The starting design was a nanobody set against an Activator of Hsp90 ATPase homologue 1/2-like C-terminal domain-containing protein. Every structure here is a model, and calculation, not experiment, decided whether an edit strengthened, weakened or maintained binding.

Target: MTFDPTGSESQITLTRTIAAPVEDVFAAWTDPALLEQWQADEVETEPFEGGEYRYFMAGDAEDPTDLVVTGRYIEFVENERLVMSWVASVVGDDDGNAEDGEGQIFVLEIDFREVAGGGTSITIVERGLAHADAESRIFSIEAWSQAIEHLAELME

Starting nanobody: QVQLQESGGGLVQAGGSLRLSCAASGNFSRSRVTGWYRQAPGKERELVAGILSDDSTLYADSVKGRFTISRDNAKNTVYLQMNSLKPEDTAVYYCAVFMIRGPSPNIYTEYWGQGTQVTVSS

This is the structural model for those sequences.
Amino acid sequence: MTFDPTGSESQITLTRTIAAPVEDVFAAWTDPALLEQWQADEVETEPFEGGEYRYFMAGDAEDPTDLVVTGRYIEFVENERLVMSWVASVVGDDDGNAEDGEGQIFVLEIDFREVAGGGTSITIVERGLAHADAESRIFSIEAWSQAIEHLAELME
Amino acid sequence: QVQLQESGGGLVQAGGSLRLSCAASGNFSRSRVTGWYRQAPGKERELVAGILSDDSTLYADSVKGRFTISRDNAKNTVYLQMNSLKPEDTAVYYCAVFMIRGPSPNIYTEYWGQGTQVTVSS
Repeated sequence: MTFDPTGSESQITLTRTIAAPVEDVFAAWTDPALLEQWQADEVETEPFEGGEYRYFMAGDAEDPTDLVVTGRYIEFVENERLVMSWVASVVGDDDGNAEDGEGQIFVLEIDFREVAGGGTSITIVERGLAHADAESRIFSIEAWSQAIEHLAELME
Repeated sequence: QVQLQESGGGLVQAGGSLRLSCAASGNFSRSRVTGWYRQAPGKERELVAGILSDDSTLYADSVKGRFTISRDNAKNTVYLQMNSLKPEDTAVYYCAVFMIRGPSPNIYTEYWGQGTQVTVSS
């Protein structure tokens, strides 16, 4: 990964090939039962364009803070593309436990493409004003890279 | 809880080299980024170099080609090799670890070392 201070400002891009059919990979982003295996502890989705979704992540001994992610499917093209708005919030105190960026809005664009051999290439673009800051981009790349590794483990 | 201890700072002539070490102790149960930061007097703290959990690395433009971040997992230690040092590199250098919560880039737990002074004389 490299910084691009002059290029696609306020975004990050990741690409991963997963050895699974596109229908299965796409379902892992929209089906609550699958999402609960790699993304969050509890998930609710309305899996259609304009639908809302919510993820809940419970705290643990290392960080007791509960988190909620909420958003909406802005684009929903079965087995081809998702565009999702999302906001992460700390449950409880309105002053949040993380500095800056709590309540920041991101737009996640995911393209799904079948590849030779029956696998799926996904391209993830995450946009947001916070990504003008290089630390925000680095942290998102770390977070998504780990999440996508878990997704690949689940699918393969 | 994570504890971080920097070492390796000191006084060096311009053009010289130093190697900073950041030894981590405690429990790591999550995805994390380790970074070296620096702060000169009267300036804001700035990211110098970072290393992600997959060992990919990132550098500030001002240090590319001169500084190298690396990790020794057996020793739970991250290093910053600083070559071709300039007086402008004079600062307190801090090690930081950021433990990221899920896919959210802005919700994380951060741990910082106490800092180590680097002074580059002309």

Residues are numbered sequentially along each chain, without an antibody scheme. The nanobody's CDR1 and CDR2 lay along the target helix carrying I138, F139, E142 and Q146. CDR3 reached from that helix to target strand residues L67, W86 and A88, and to the acidic loop containing E62 and D63. Edited positions always belong to the binder.

## Trial 1: R30N+S31L+P103F+E110S

In CDR1, R30 formed a salt bridge with target D60, and S31 rested against E142 and Q146. In CDR3, P103 met target W144, while E110 had no lasting contact. Predicted affinity was much lower. The salt bridge vanished, and F103 lay against target Q39 and M57 instead of W144. Lost charge pairing or the bulky ring could be responsible, but the edits were not separated.

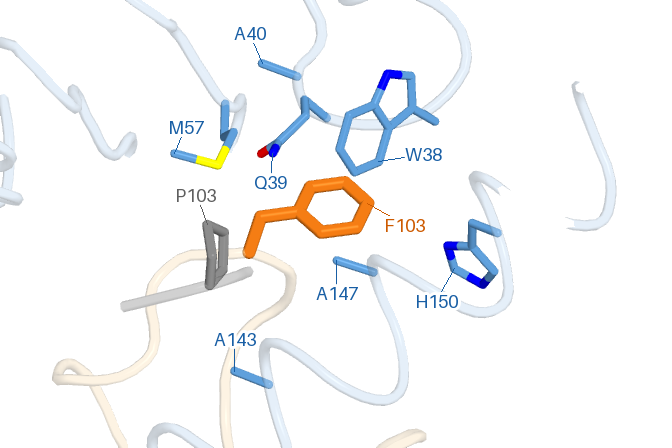
P103F near target Q39 and M57, with the old side chain gray, the new one orange and target residues blue. Dashes in these pictures mark polar contacts in a single prediction; the discussion ignores those that don't recur across predictions.

## Trial 2: S31H+G102P+P103G+P105G

S31 touched target E142 and Q146, G102 grazed A143, P103 met W144, and P105 nestled among W86, F106, H131, F139 and S140. The combination was predicted to boost binding and became the working design.

H31 kept the contact with target Q146, and G105 made little contact. P102 lay against target Q146 and A147 and hydrogen-bonded through its backbone to Q39, while the G103 backbone bonded to W86, W144 and A143. Rearranging rigid prolines and flexible glycines may have let the main chain fit closer, though no single edit can be credited.

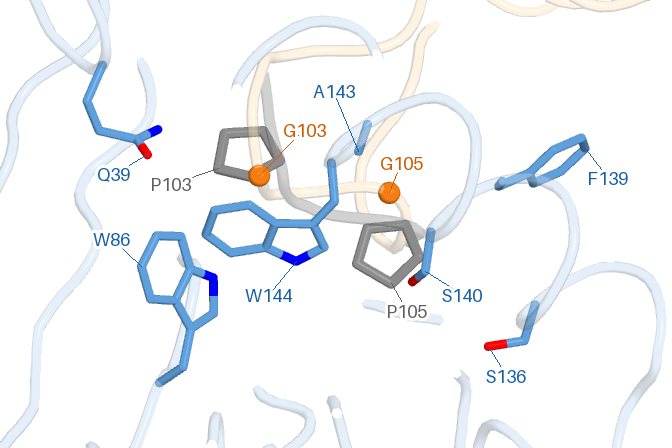
P103G and P105G with target W86, F139, A143 and W144.

## Trial 3: S53R+L58G+G103K+Y111A

In CDR2, S53 hydrogen-bonded to target E142, and L58 touched F3 and I138. G103 made its backbone bonds, and Y111 bonded to the backbone of target E62. The calculation strongly disfavored this set. The nanobody shifted, K103 paired with target D41, and the other three positions kept little or no contact. One new salt bridge apparently could not replace several established interactions.

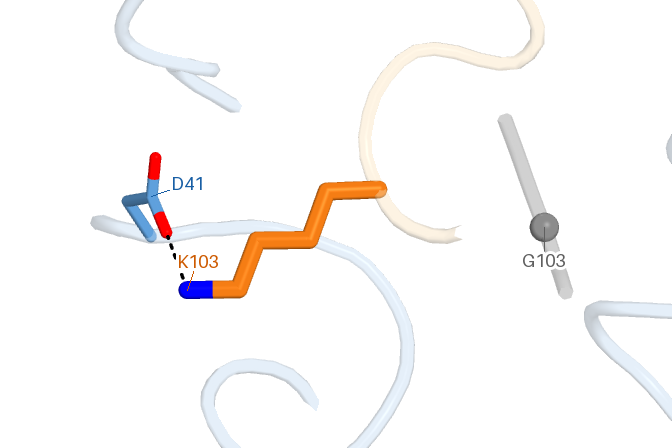
G103K and target D41, with the old binder laid onto the new pose.

## Trial 4: R101G

R101 in CDR3 formed a salt bridge with target D63, bonded to the backbone of D63 and T65, and lay against L67. The edit was predicted to diminish binding sharply. G101 only brushed target L67 and A143, and neighboring binder residues 99, 100 and 102 lost contacts too. Arginine's long, positively charged side chain probably anchored CDR3 to the acidic loop.

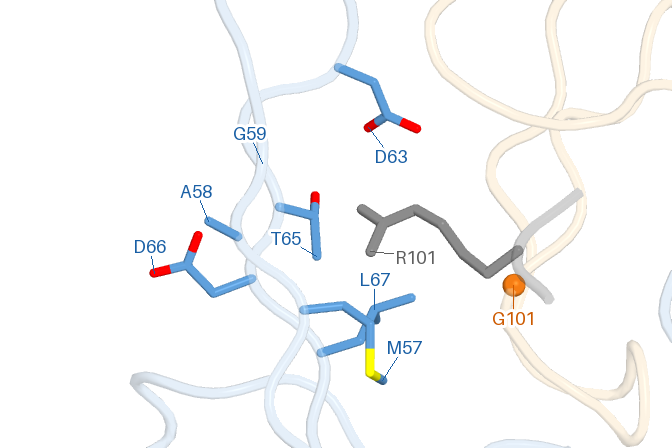
R101G beside target D63, T65 and L67.

## Trial 5: S104V

S104 in CDR3 hydrogen-bonded to target W86. With valine there, predicted affinity was higher, and the edit joined the working design. V104 settled against target M57, L67 and A88, and binder R101 also reached M57. Covering this nonpolar strand surface likely outweighed the loss of serine's bond and of the one from binder G103 to target W144.

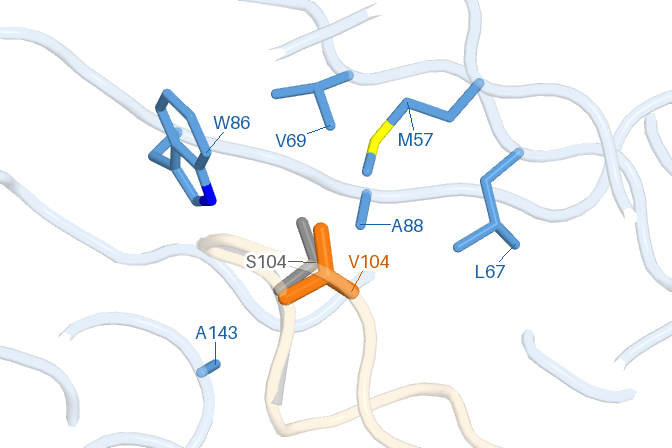
S104V among target M57, L67, W86 and A88.

## Trial 6: R32N

R32 in CDR1 only skimmed target E142. Predicted binding was essentially unchanged, so the edit was not kept. N32 was similarly marginal near target E142 and Q146, suggesting that an arginine merely close to an acid contributes little.

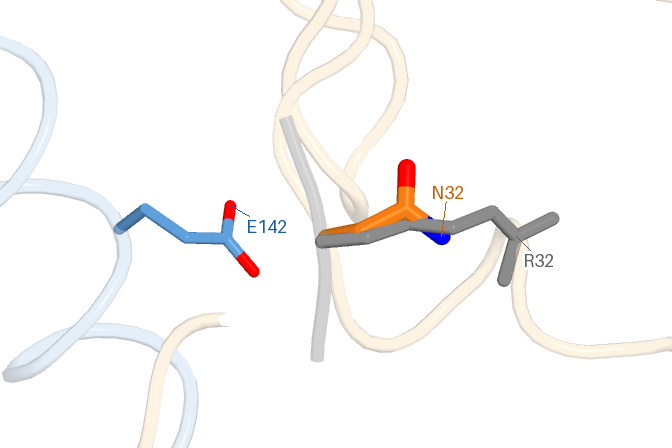
R32N near target E142.

## Trial 7: N106S

N106 in CDR3 rested against target F106. The calculation found little difference, and asparagine stayed. Serine preserved that contact, so either small polar residue seemed adequate.

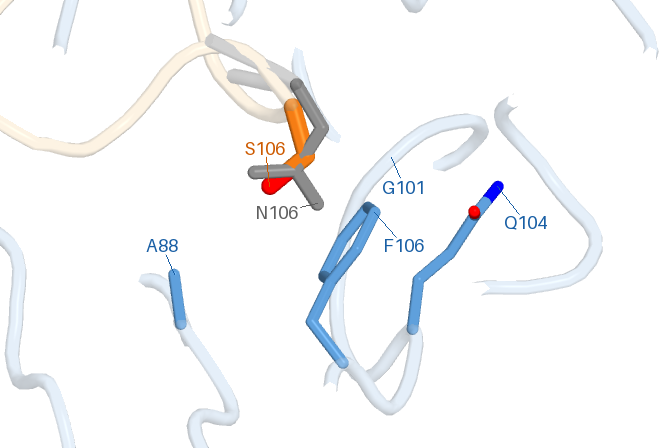
N106S near target G101, Q104 and F106.

## Trial 8: R32K+R101Y+G103K+V104P

R32 grazed target E142, R101 held the acidic loop, G103 bonded to W86 and A143, and V104 covered M57, L67 and A88. Together the edits were predicted to diminish binding greatly. K32 remained peripheral, and Y101 hydrogen-bonded to target D63 without a salt bridge. K103 touched target M57 but lacked glycine's backbone bonds, while P104 moved toward Q39, W86 and W144. Any of the three CDR3 disruptions could have contributed.

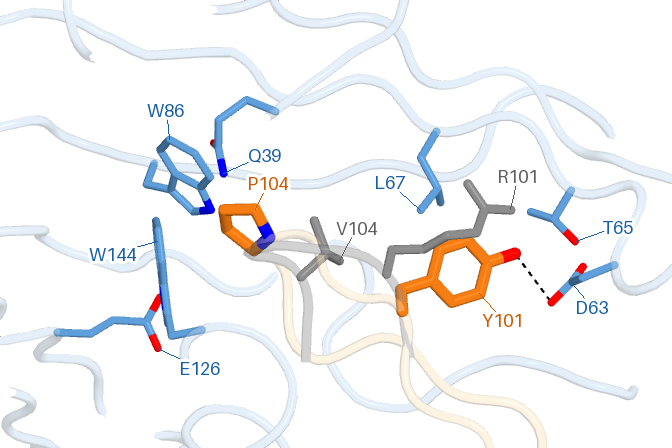
R101Y and V104P with target Q39, D63, L67, W86 and W144.

## Trial 9: R32F+L52Y+S53P+R101V

R32 lay at the edge of target E142, L52 touched M1 and E142, S53 bonded to E142, and R101 paired with D63. Predicted affinity was far lower. The model could not place the nanobody reliably, so no new contacts can be described. On chemical grounds, valine cannot supply arginine's charge, and proline lacks serine's hydroxyl and backbone NH.

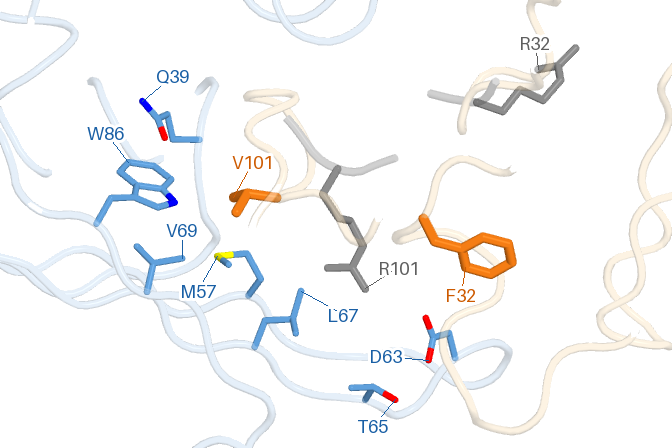
R101V and R32F, with target residues including M57, D63 and L67.

## Trial 10: I100G

I100 in CDR3 lay across target F139, E142 and A143. Glycine was disfavored by the calculation. It made a backbone hydrogen bond to target Q146 but left that helix surface uncovered, which probably cost hydrophobic contact.

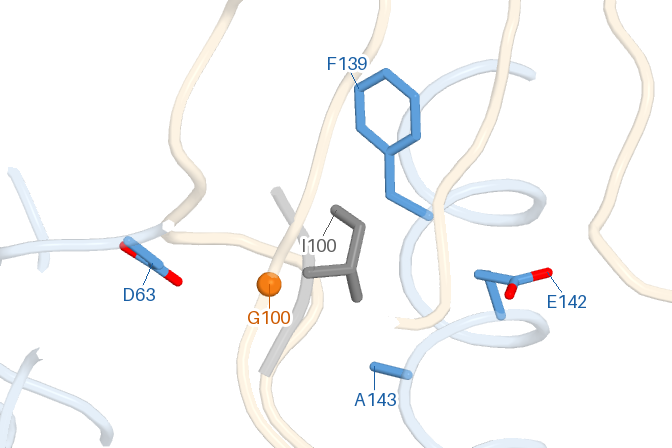
I100G beside target F139, E142 and A143.

## Trial 11: I100A

The same isoleucine, spanning target F139, E142 and A143, was shortened to alanine. Predicted affinity was lower. A100, like glycine, offered only the backbone bond to target Q146. A methyl group seemed too small to replace the branched side chain.

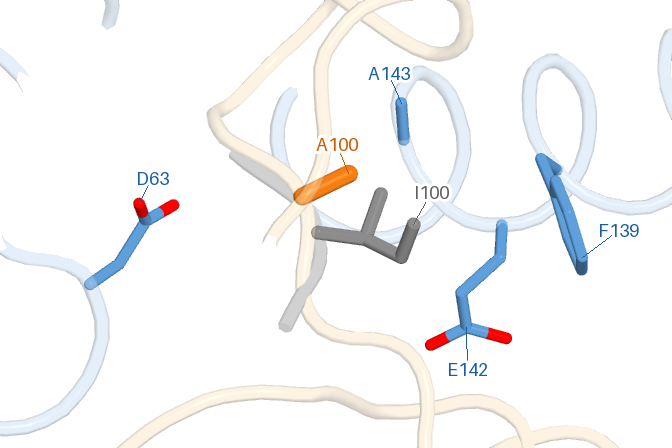
I100A beside target F139, E142 and A143.

## Trial 12: S53R

S53 bonded to target E142 through both its backbone and its side chain. Arginine was predicted to diminish binding. R53 made only glancing contact with target E142 and E149, with no salt bridge. A short, well-placed hydroxyl apparently suited this site better than a long positive side chain, despite the nearby acids.

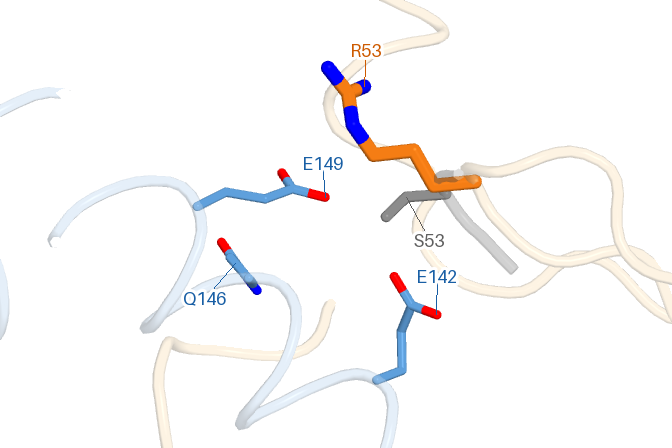
S53R near target E142, Q146 and E149.

## Trial 13: F28R+V33H+Y59F+R101A

F28 brushed target E62, V33 touched F139 and E142, Y59 grazed F3, and R101 gripped the acidic loop. This group was heavily disfavored by the calculation. R28 and H33 kept much the same contacts, F59 had none that persisted, and A101 lost the salt bridge and hydrogen bonds. Given trial 4, removing arginine 101 is the likeliest cause, although the other edits may have contributed.

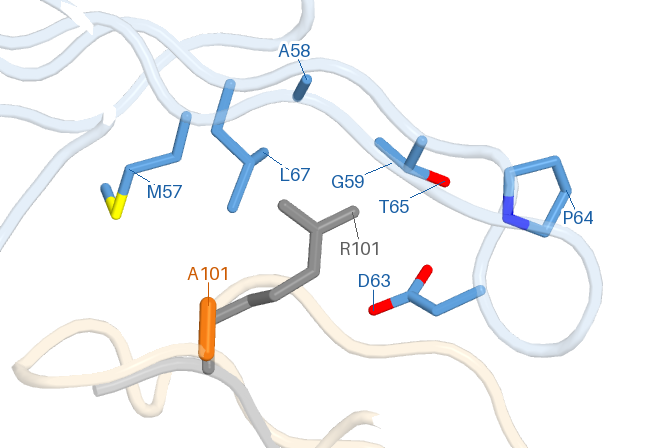
R101A beside target M57, D63, T65 and L67.

## Trial 14: I107V

I107 in CDR3 lay against target L67, A88, S89 and V90. Predicted affinity held about level, and isoleucine was retained. V107 touched target L67 and E102. Its smaller footprint carried no evident penalty, which the contacts alone do not explain.

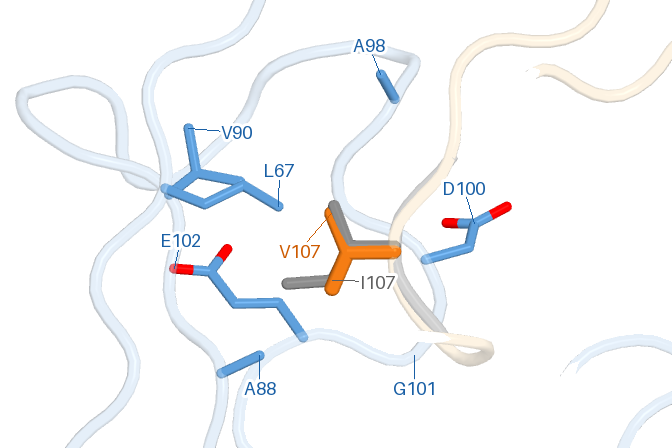
I107V with target L67, A88, V90 and E102.

## Trial 15: R101Y

R101 paired with target D63, bonded to the backbone of M57, D63 and T65, and touched L67. Tyrosine, now tested alone, gave much lower predicted affinity. Y101 still reached the target T65 backbone and L67 but lost D63. Since a large side chain fared as poorly as glycine, the site probably needs arginine's charge and multiple hydrogen-bond donors as well as its length.

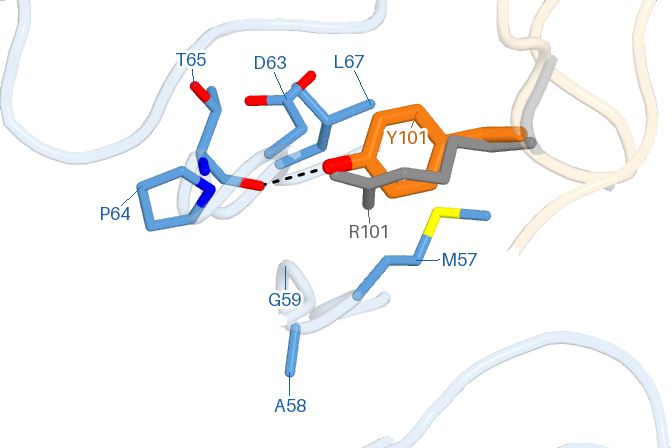
R101Y beside target D63, T65 and L67.

## Trial 16: Y59R

Y59 in CDR2 made only slight contact with target F3. The calculation was indifferent to the edit, which was not adopted. R59 had no persistent partner, consistent with a position outside the main interface.

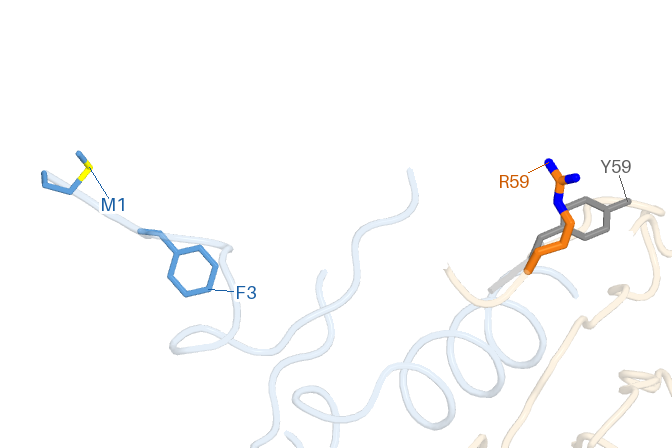
Y59R near target M1 and F3.

## Trial 17: L58Y

L58 in CDR2 rested against target I138. Tyrosine was predicted to boost binding and entered the working design. Y58 covered both target A134 and I138. Binder L52 also gained contact with target I138 and I141, and framework L47 with E135. The broader ring likely improved the fit along this end of the helix.

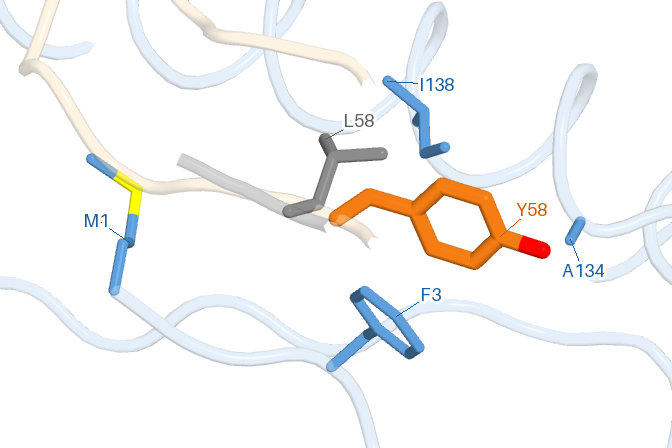
L58Y with target A134 and I138.

## Trial 18: N27H+H31L+Y58W+N106S

N27 skimmed target E62, H31 touched Q146, Y58 covered A134 and I138, and N106 met F106 and bonded to the target G101 backbone. Predicted affinity was about the same, and the working design stood. The replacements kept these contacts except for the backbone bond. Tryptophan thus seemed an acceptable ring at position 58, although offsetting effects cannot be excluded.

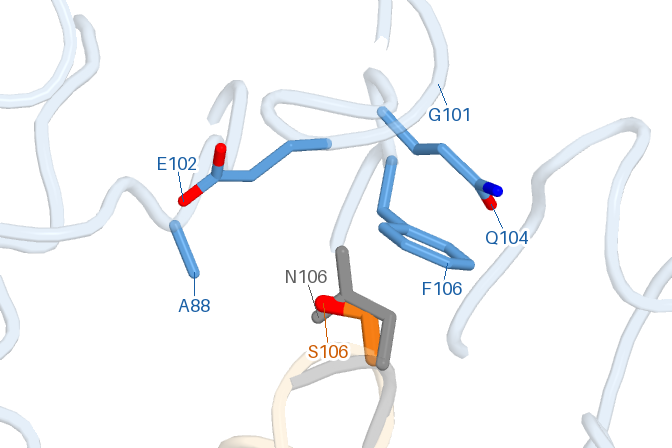
N106S with target G101, Q104 and F106.

## The final design

The best design came from trial 17 and carried S31H+G102P+P103G+S104V+P105G+L58Y. Its predicted affinity was far higher than that of the start, and its interface was modelled with confidence.

Final nanobody: QVQLQESGGGLVQAGGSLRLSCAASGNFSRHRVTGWYRQAPGKERELVAGILSDDSTYYADSVKGRFTISRDNAKNTVYLQMNSLKPEDTAVYYCAVFMIRPGVGNIYTEYWGQGTQVTVSS

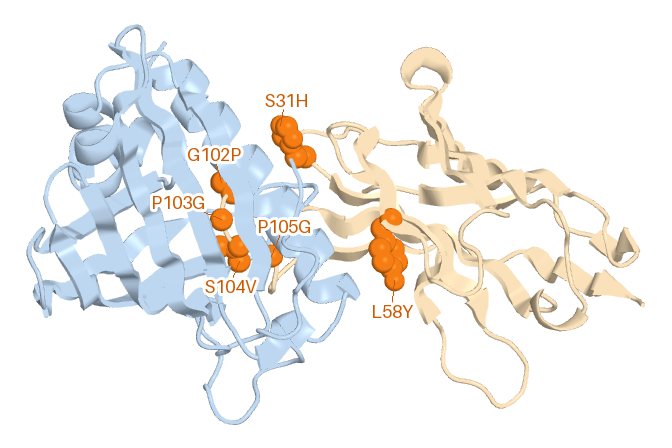
The final complex, with the target pale blue, the binder pale orange and side chains that differ from the start as orange spheres.

## What this target wants

The predictions favor, above all, arginine at binder position 101, pairing with target D63 and bonding to the nearby backbone. They also favor nonpolar coverage of the target: isoleucine at 100 over F139 and A143, valine at 104 over M57, L67 and A88, and an aromatic ring at 58 over A134 and I138. Serine at 53 suits target E142. P102, G103 and G105 were favored as a group, together with H31, with the backbones of 102 and 103 supplying hydrogen bonds. Binder positions 32, 59, 106 and 107 tolerated the single edits tried.

The predictions argue against replacing R101, shrinking I100, or exchanging S53 for arginine simply because acids are near. Large side chains at 103 also warrant caution, although they appeared only in combined edits.